# Mutations in a minibinder against an Enterococcus cecorum MGA-domain protein

The binder covers a mostly helical surface of the M protein trans-acting positive regulator (MGA) HTH domain-containing protein from Enterococcus cecorum, where aliphatic side chains and tyrosines lie among polar and charged groups. All structures and changes in binding described here come from calculation, not experiment.

Target sequence: MNVKGKRMMLDNLLESKVRNKVLIFMILFNNNVLHLDKMSTYLNISDVYLKYLVTELNQLLRGKARIQFQKNKHLKLIMAENVNYLEIIHQIYGESIIL

Starting binder, 94 residues: MSEYRKLAEELIEKLENAETREQPLEAFLEFFRNTMKLLKKLDFSGEIPEEIGDYLFEMSEGAYYMYVTGKKEGNIEKIAETAEKLVKLAEALD

In silico complex, binder last:
């Protein structure tokens, strides 16, 4: 795999993460709580990968929002006071290399 | 006309009539919520195609672009094209 092929593969991985993180946030913002298996089914990804993405999203959104893993395999979105969801969407898209 | 198509037509109308830079992204989030409600009815005995997520993300990018730039020109048409693909696929699943 040459340098151009390696960069194109890395770019696709980053945009796939942005896609999934935006969808995770939007789903939870509209539903507040969702079973982890339903989320992974909606996104067509494994539960393991979903947990990894949620962890990265929590690091990105530190101080503004977090996604809590609950005991019954549910994901719950918790937003800090006075945080606008548009600010969160803007921050997630900040990871995009396409703009 | 299916419920998916009705939602898509409502979204496009709201995008065309938007008066603030926030309204396009707000309208898309409403569309997203209602479309996901319909997809939940499928009971997920089969997988939802990855393309559904891809189309929703692509439409969200268009709405986000309108939010950050305030420009409608060309973006609504792109969103409508992607929405047509989404609607056809969702109808085939339902």
């Amino acid at each position: 795999m040459n340098v151009k092929g390696k960069r194109m593969m890395l770019d696709n991985l980053l945009e796939s993460k942005v896609r999934n993180k935006v969808l995770i946030f939007m789903i939870l913002f509209n539903n507040n709580v969702l079973h982890l298996d339903k989320m992974s089914t909606y996104l067509n990804i494994s539960d393991v990968y979903l947990k990894y993405l949620v962890t990265e999203l929590n690091q990105l959104l530190r101080g503004k929002a977090r996604i809590q893993f609950q005991k019954n395999k549910h994901l719950k979105l918790i937003m800090a006071e006075n945080v606008n969801y548009l600010e969160i969407i803007h921050q997630i898209y900040g990871e995009s290399i396409i703009l | 006309m299916s419920e998916y198509r009705k939602l898509a037509e409502e979204l496009i109308e709201k995008l065309e009539n938007a008066e603030t830079r926030e309204q396009p992204l707000e309208a898309f989030l409403e569309f997203f919520r209602n479309t996901m409600k319909l997809l939940k009815k499928l009971d997920f005995s089969g997988e939802i195609p990855e393309e559904i997520g891809d189309y929703l993300f692509e439409m969200s990018e268009g709405a986000y672009y309108m939010y950050v730039t305030g420009k409608k020109e060309g973006n609504i048409e792109k969103i409508a094209e992607t929405a047509e693909k989404l609607v056809k696929l969702a109808e085939a699943l339902d």

Binder helix 2 lies across target L23, M26, I27, Y85 and L86, and the following loop meets target Y42. Binder helix 3 runs past target R19, V22, H90 and Y93. Each variant is made from, and compared with, the baseline, meaning the best design up to that point.

## N34→S/E61→K

The N34→S/E61→K pair is predicted to be helpful. On helix 3, binder E61 sits near the like charge of target E15, whereas lysine rests against target Y93. Position 34 has no steady target contact in either form. Relief of repulsion is thus a plausible cause, although neither mutation is tested alone. Both enter the baseline.

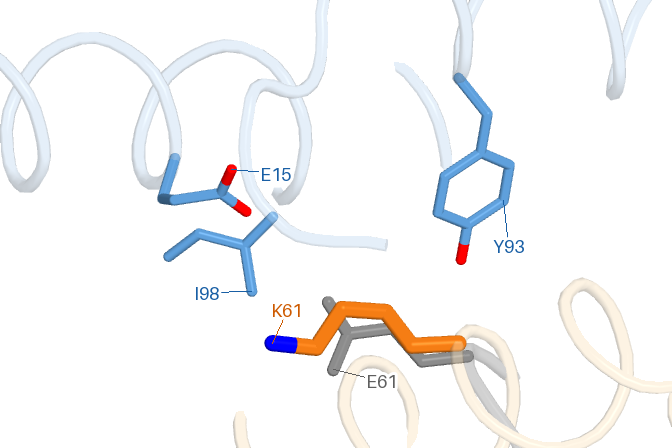
E61→K near target E15, Y93 and I98, with the old side chain gray, the new one orange and target residues blue. Dashes in these pictures mark polar contacts in a single prediction; only those that persist from model to model count as bonds in the text.

## F28→D/V68→Q

The calculation strongly disfavors F28→D/V68→Q. In the baseline, binder F28 lies against target M26 and binder V68 grazes target H90; the variant cannot be placed reliably. Trading an aromatic ring for a charge beside methionine is probably costly, but V68→Q may contribute.

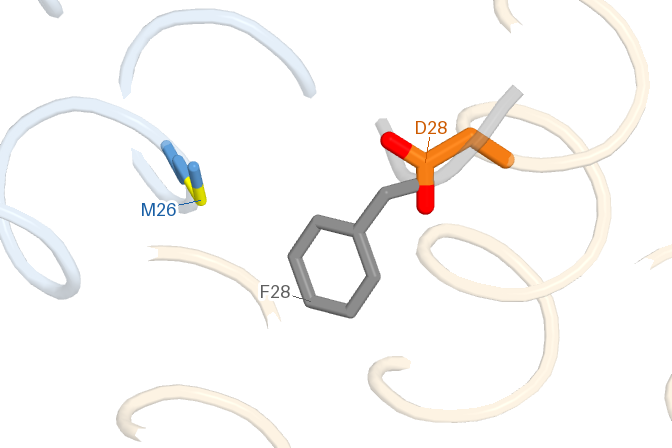
F28→D beside target M26, with the variant overlaid on the earlier pose.

## S60→V

S60→V is predicted to be very damaging. The serine on helix 3 hydrogen-bonds to target Y93, while valine only brushes target V22, M26 and Y93. Binder F32 also loses contact with target L23. The site appears to suit a small hydroxyl better than a branched, nonpolar group.

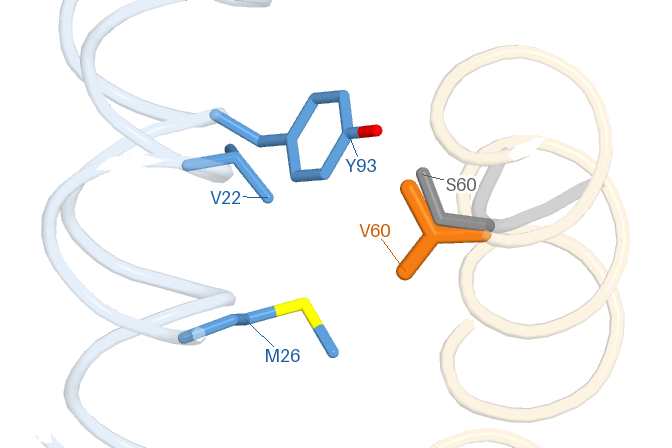
S60→V among target V22, M26 and Y93.

## F32→L

F32→L is predicted to stabilize the complex substantially and is carried forward. Phenylalanine on helix 2 touches target L23, M26 and I27, and leucine keeps only M26. Elsewhere, however, binder L29 gains a backbone hydrogen bond to target N30, and binder I48 gains one to target N44 along with packing against target T41. The smaller side chain may let neighboring parts of the binder settle closer.

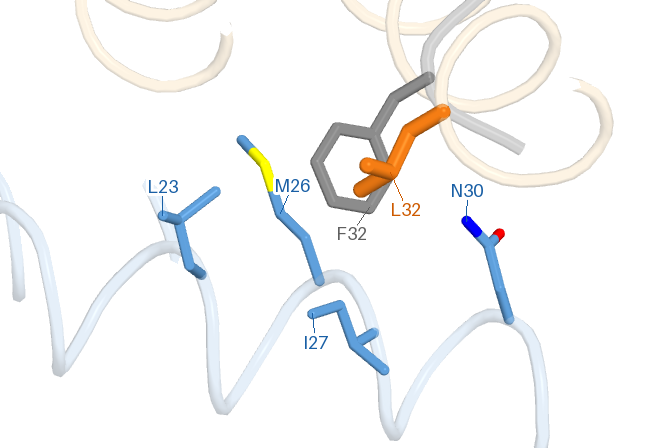
F32→L with target L23, M26, I27 and N30.

## D54→L

D54→L is predicted to be harmful. On helix 3, a salt bridge to target R19 gives way to simple packing. Binder E50 forms its own bridge to that arginine but loses its backbone hydrogen bond to it, an exchange that apparently does not compensate.

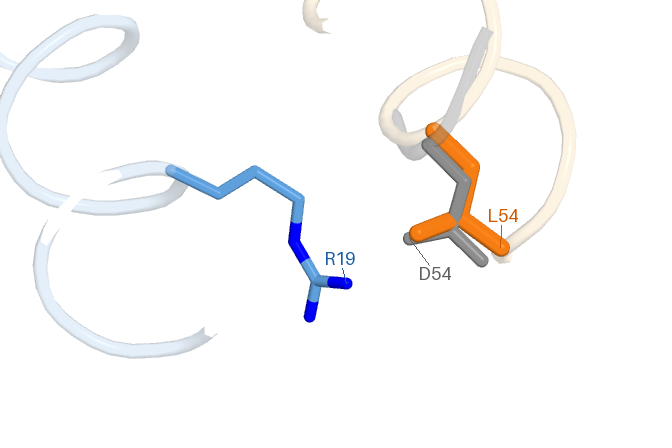
D54→L beside target R19.

## L32→R/Y64→R

Together, L32→R/Y64→R are predicted to destabilize the complex severely. Baseline L32 contacts target M26, while binder Y64 lies against target I89, H90, Y93 and L99 and hydrogen-bonds to the histidine. No dependable binding geometry emerges for the variant. Charges probably fit these largely nonpolar sites poorly, though the two effects cannot be separated.

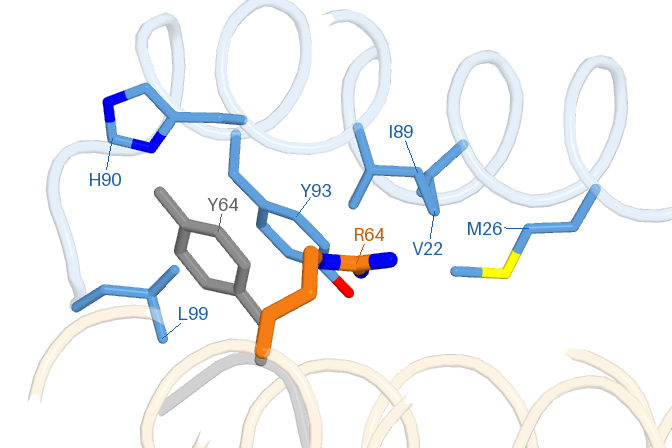
Y64→R overlaid on the earlier pose, near target I89, H90, Y93 and L99.

## L56→R

L56→R is heavily disfavored by the calculation. Either residue at this helix 3 position only skims target L23, so direct contacts do not explain the result. Binder I48 loses its contacts with target T41 and N44, suggesting that arginine disturbs the seating of the loop.

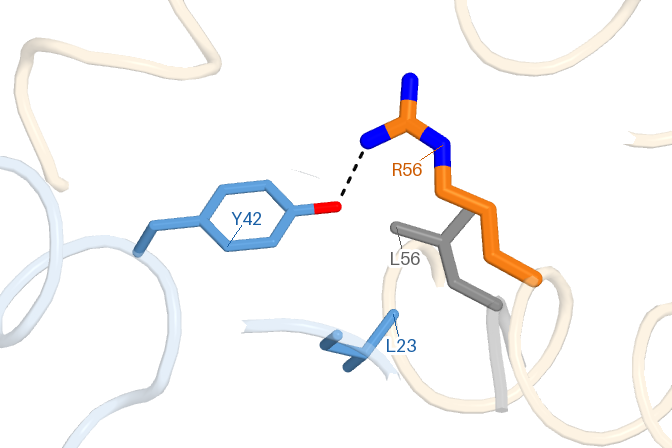
L56→R with target L23 and Y42.

## Y64→D

Y64→D is predicted to be highly damaging. It removes the ring that spans target I89, H90, Y93 and L99, and the binder's placement becomes uncertain. Aspartate is probably too short and too polar to cover this patch.

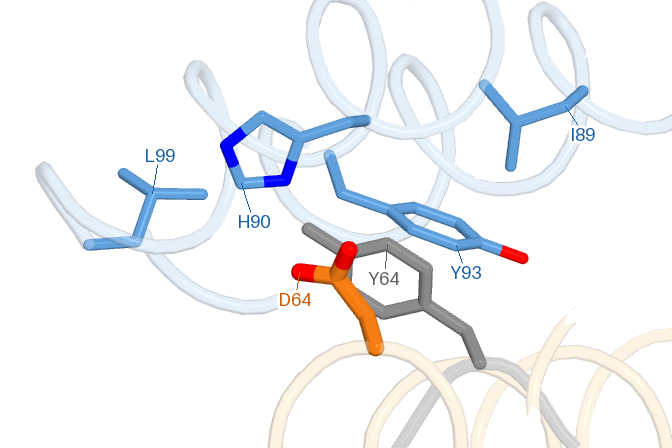
Y64→D with target I89, H90, Y93 and L99.

## F57→M

The calculation disfavors F57→M by a wide margin. The phenylalanine on helix 3 nestles among target V18, R19, V22 and Y93, and with methionine no trustworthy pose is found. Hydrophobicity alone seems insufficient where a broad, rigid ring sat.

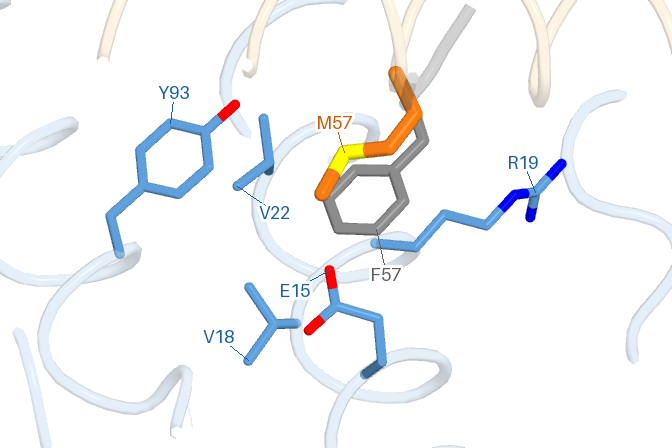
F57→M among target E15, V18, R19, V22 and Y93.

## L29→M

L29→M is predicted to be advantageous and joins the baseline. Both residues pack from helix 2 against target M26, F29 and Y85 and keep the backbone hydrogen bond to target N30. The unchanged partners leave the gain unexplained, although flexible methionine may fit them more closely.

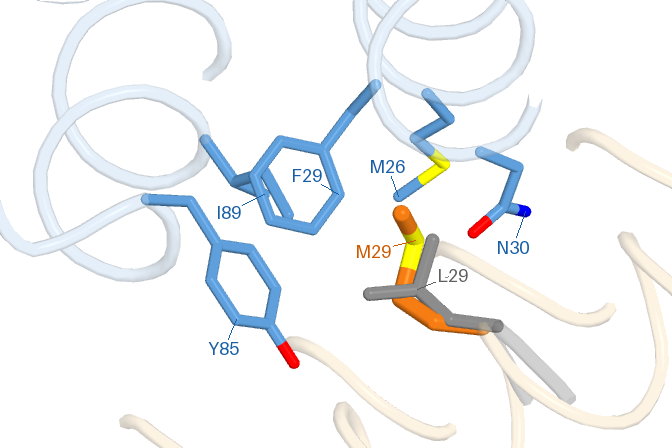
L29→M with target M26, F29, N30 and Y85.

## L56→K/Y67→V

L56→K/Y67→V is predicted to be very harmful. In the baseline, binder L56 lightly touches target L23, and binder Y67 contacts target L86 and hydrogen-bonds to target E87. The variant has no well-defined placement. The result echoes L56→R, consistent with a penalty for positive charge there, but shortening residue 67 may also matter.

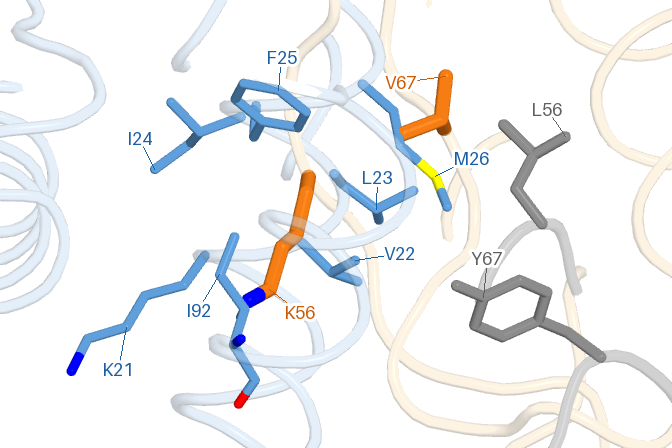
L56→K/Y67→V overlaid on the earlier pose, with target residues including V22, L23 and M26.

## R21→K/M36→F

R21→K/M36→F is predicted to be harmless but brings no clear gain, so neither mutation is kept. Binder loop residue 21 loses a marginal contact with target E87. On helix 2, phenylalanine retains methionine's contact with target Y42 and adds target I27. Both mutations may be neutral, or their effects may cancel.

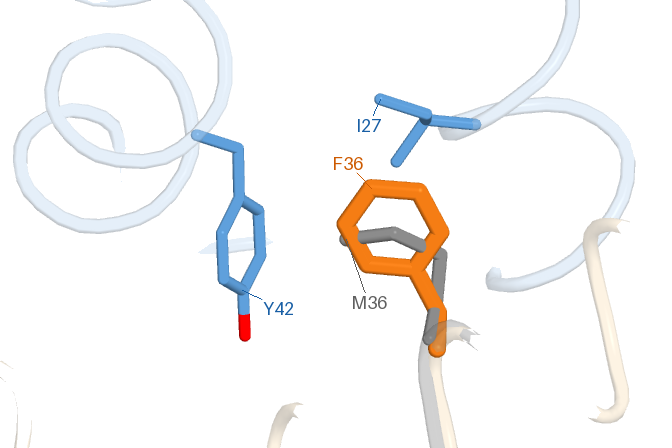
M36→F beside target I27 and Y42.

## F57→K

F57→K is predicted to destabilize the complex greatly. The binder adopts a different pose, with lysine against target F29 and Y85 instead of the phenylalanine's site around target V18, V22 and Y93. As with methionine, losing the ring seems to remove an anchor.

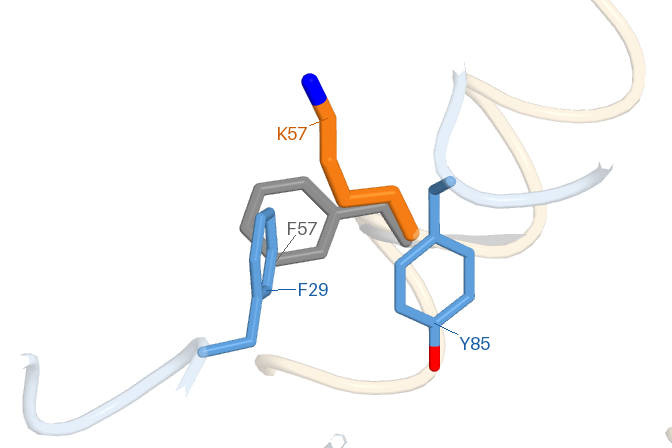
F57→K near target F29 and Y85, with the old binder overlaid on the new pose.

## L25→I/F57→W

L25→I/F57→W is disfavored by the calculation. Binder residue 25 on helix 2 still meets target L86, and tryptophan keeps the phenylalanine's partners except target E15. Some packing is gained elsewhere, but backbone hydrogen bonds from binder I48 to target N44 and binder E50 to target R19 disappear. The larger ring may shift the binder, though L25→I could share responsibility.

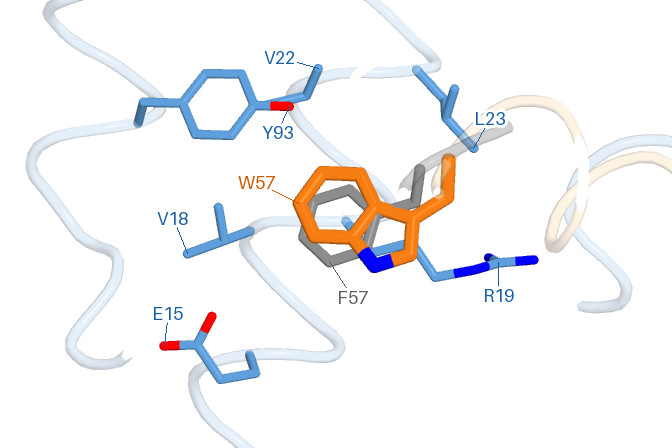
F57→W among target V18, R19, V22 and Y93.

## R33→K

R33→K is predicted to be tolerated, and the baseline stays as it is. Lysine lies against target N30 from helix 2 just as arginine does, suggesting that the guanidinium group is dispensable.

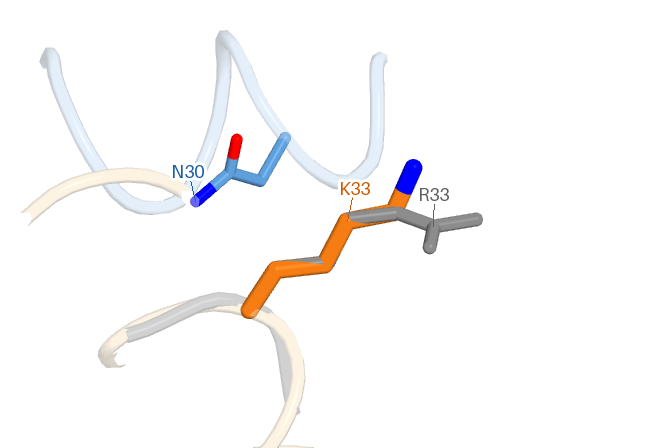
R33→K beside target N30.

## Y67→M

The calculation is indifferent to Y67→M, which is not adopted. Methionine on helix 3 keeps the contact with target L86 but drops the hydrogen bond to target E87, while binder L25 gains contact with target I89. Nonpolar packing may be enough here.

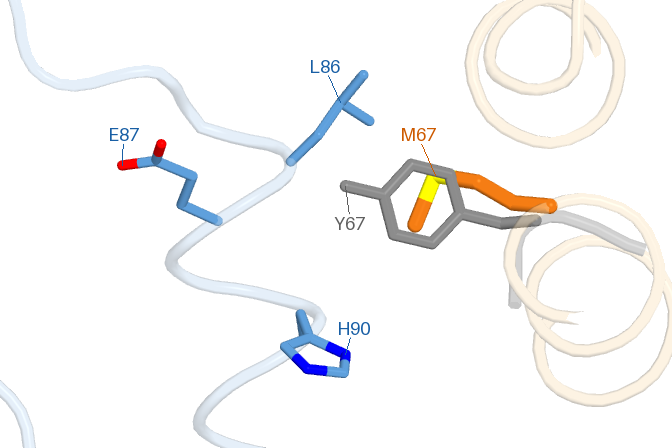
Y67→M with target L86, E87 and H90.

## R33→H

R33→H is predicted to be neutral and is not retained. Histidine, like arginine and lysine, rests on target N30, so this contact seems to depend little on side-chain shape or a full positive charge.

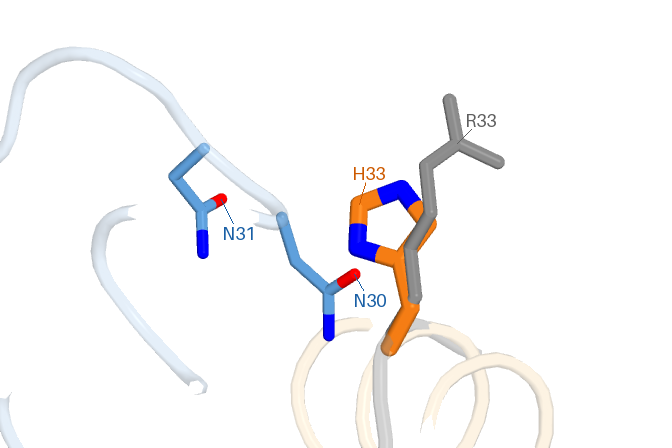
R33→H beside target N30 and N31.

## Y64→L

Y64→L is predicted to be severely damaging. The baseline tyrosine hydrogen-bonds to target H90 and packs against target H90 and Y93; the leucine variant finds no reliable pose. Since a nonpolar replacement fares badly, as aspartate does, the site probably needs the ring, its hydroxyl or both.

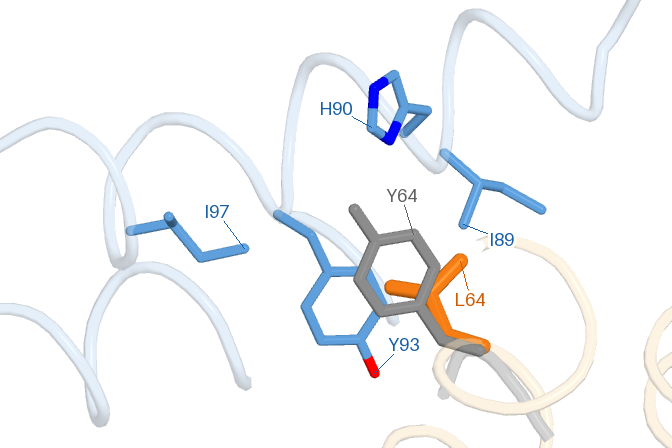
Y64→L overlaid on the earlier pose, near target I89, H90, Y93 and I97.

## G46→Y

G46→Y is predicted to be harmless, without a benefit that would change the baseline. The loop glycine grazes target T41, and tyrosine makes no lasting target contact, so its bulk apparently goes unused.

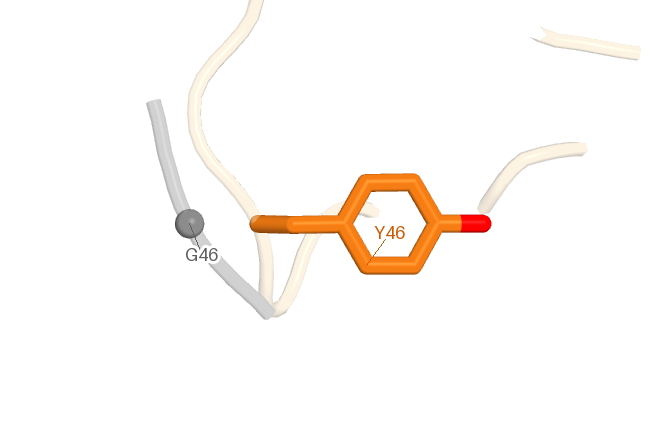
G46→Y, with no target residue close enough to be drawn.

## The resulting design and the target's preferences

The best design carries L29→M/F32→L/N34→S/E61→K. It is predicted to bind far better than the starting binder, and its interface is modelled with confidence.

Final sequence: MSEYRKLAEELIEKLENAETREQPLEAFMEFLRSTMKLLKKLDFSGEIPEEIGDYLFEMSKGAYYMYVTGKKEGNIEKIAETAEKLVKLAEALD

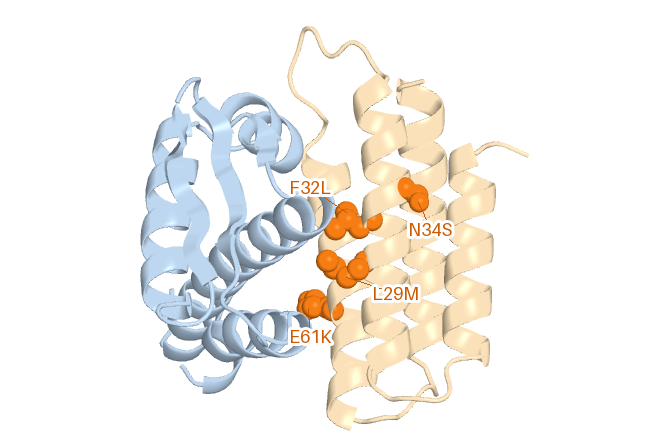
The final complex, with the target pale blue, the binder pale orange and side chains that differ from the start as orange spheres.

On binder helix 3, the predictions favor phenylalanine at 57 against target V18, R19, V22 and Y93, tyrosine at 64 against target H90 and Y93, and serine at 60 bonded to target Y93. They also favor complementary charges: binder D54 pairs with target R19, and binder K61, introduced alongside N34→S, forms a salt bridge with target E15 in the final model.

On helix 2, they favor nonpolar cover for target M26 from binder F28, M29 and L32, with leucine preferred to the bulkier phenylalanine at 32. Backbone hydrogen bonds to target R19, N30 and N44 accompany the best designs. Binder positions 21, 33, 36, 46 and 67 each accept at least one alternative with little predicted effect.

The calculations argue against removing the rings at binder positions 57 and 64, replacing S60 or D54 with branched nonpolar residues, and placing a positive charge at 56. Charges at binder positions 28 and 32 also look unfavorable, though that evidence comes only from paired mutations.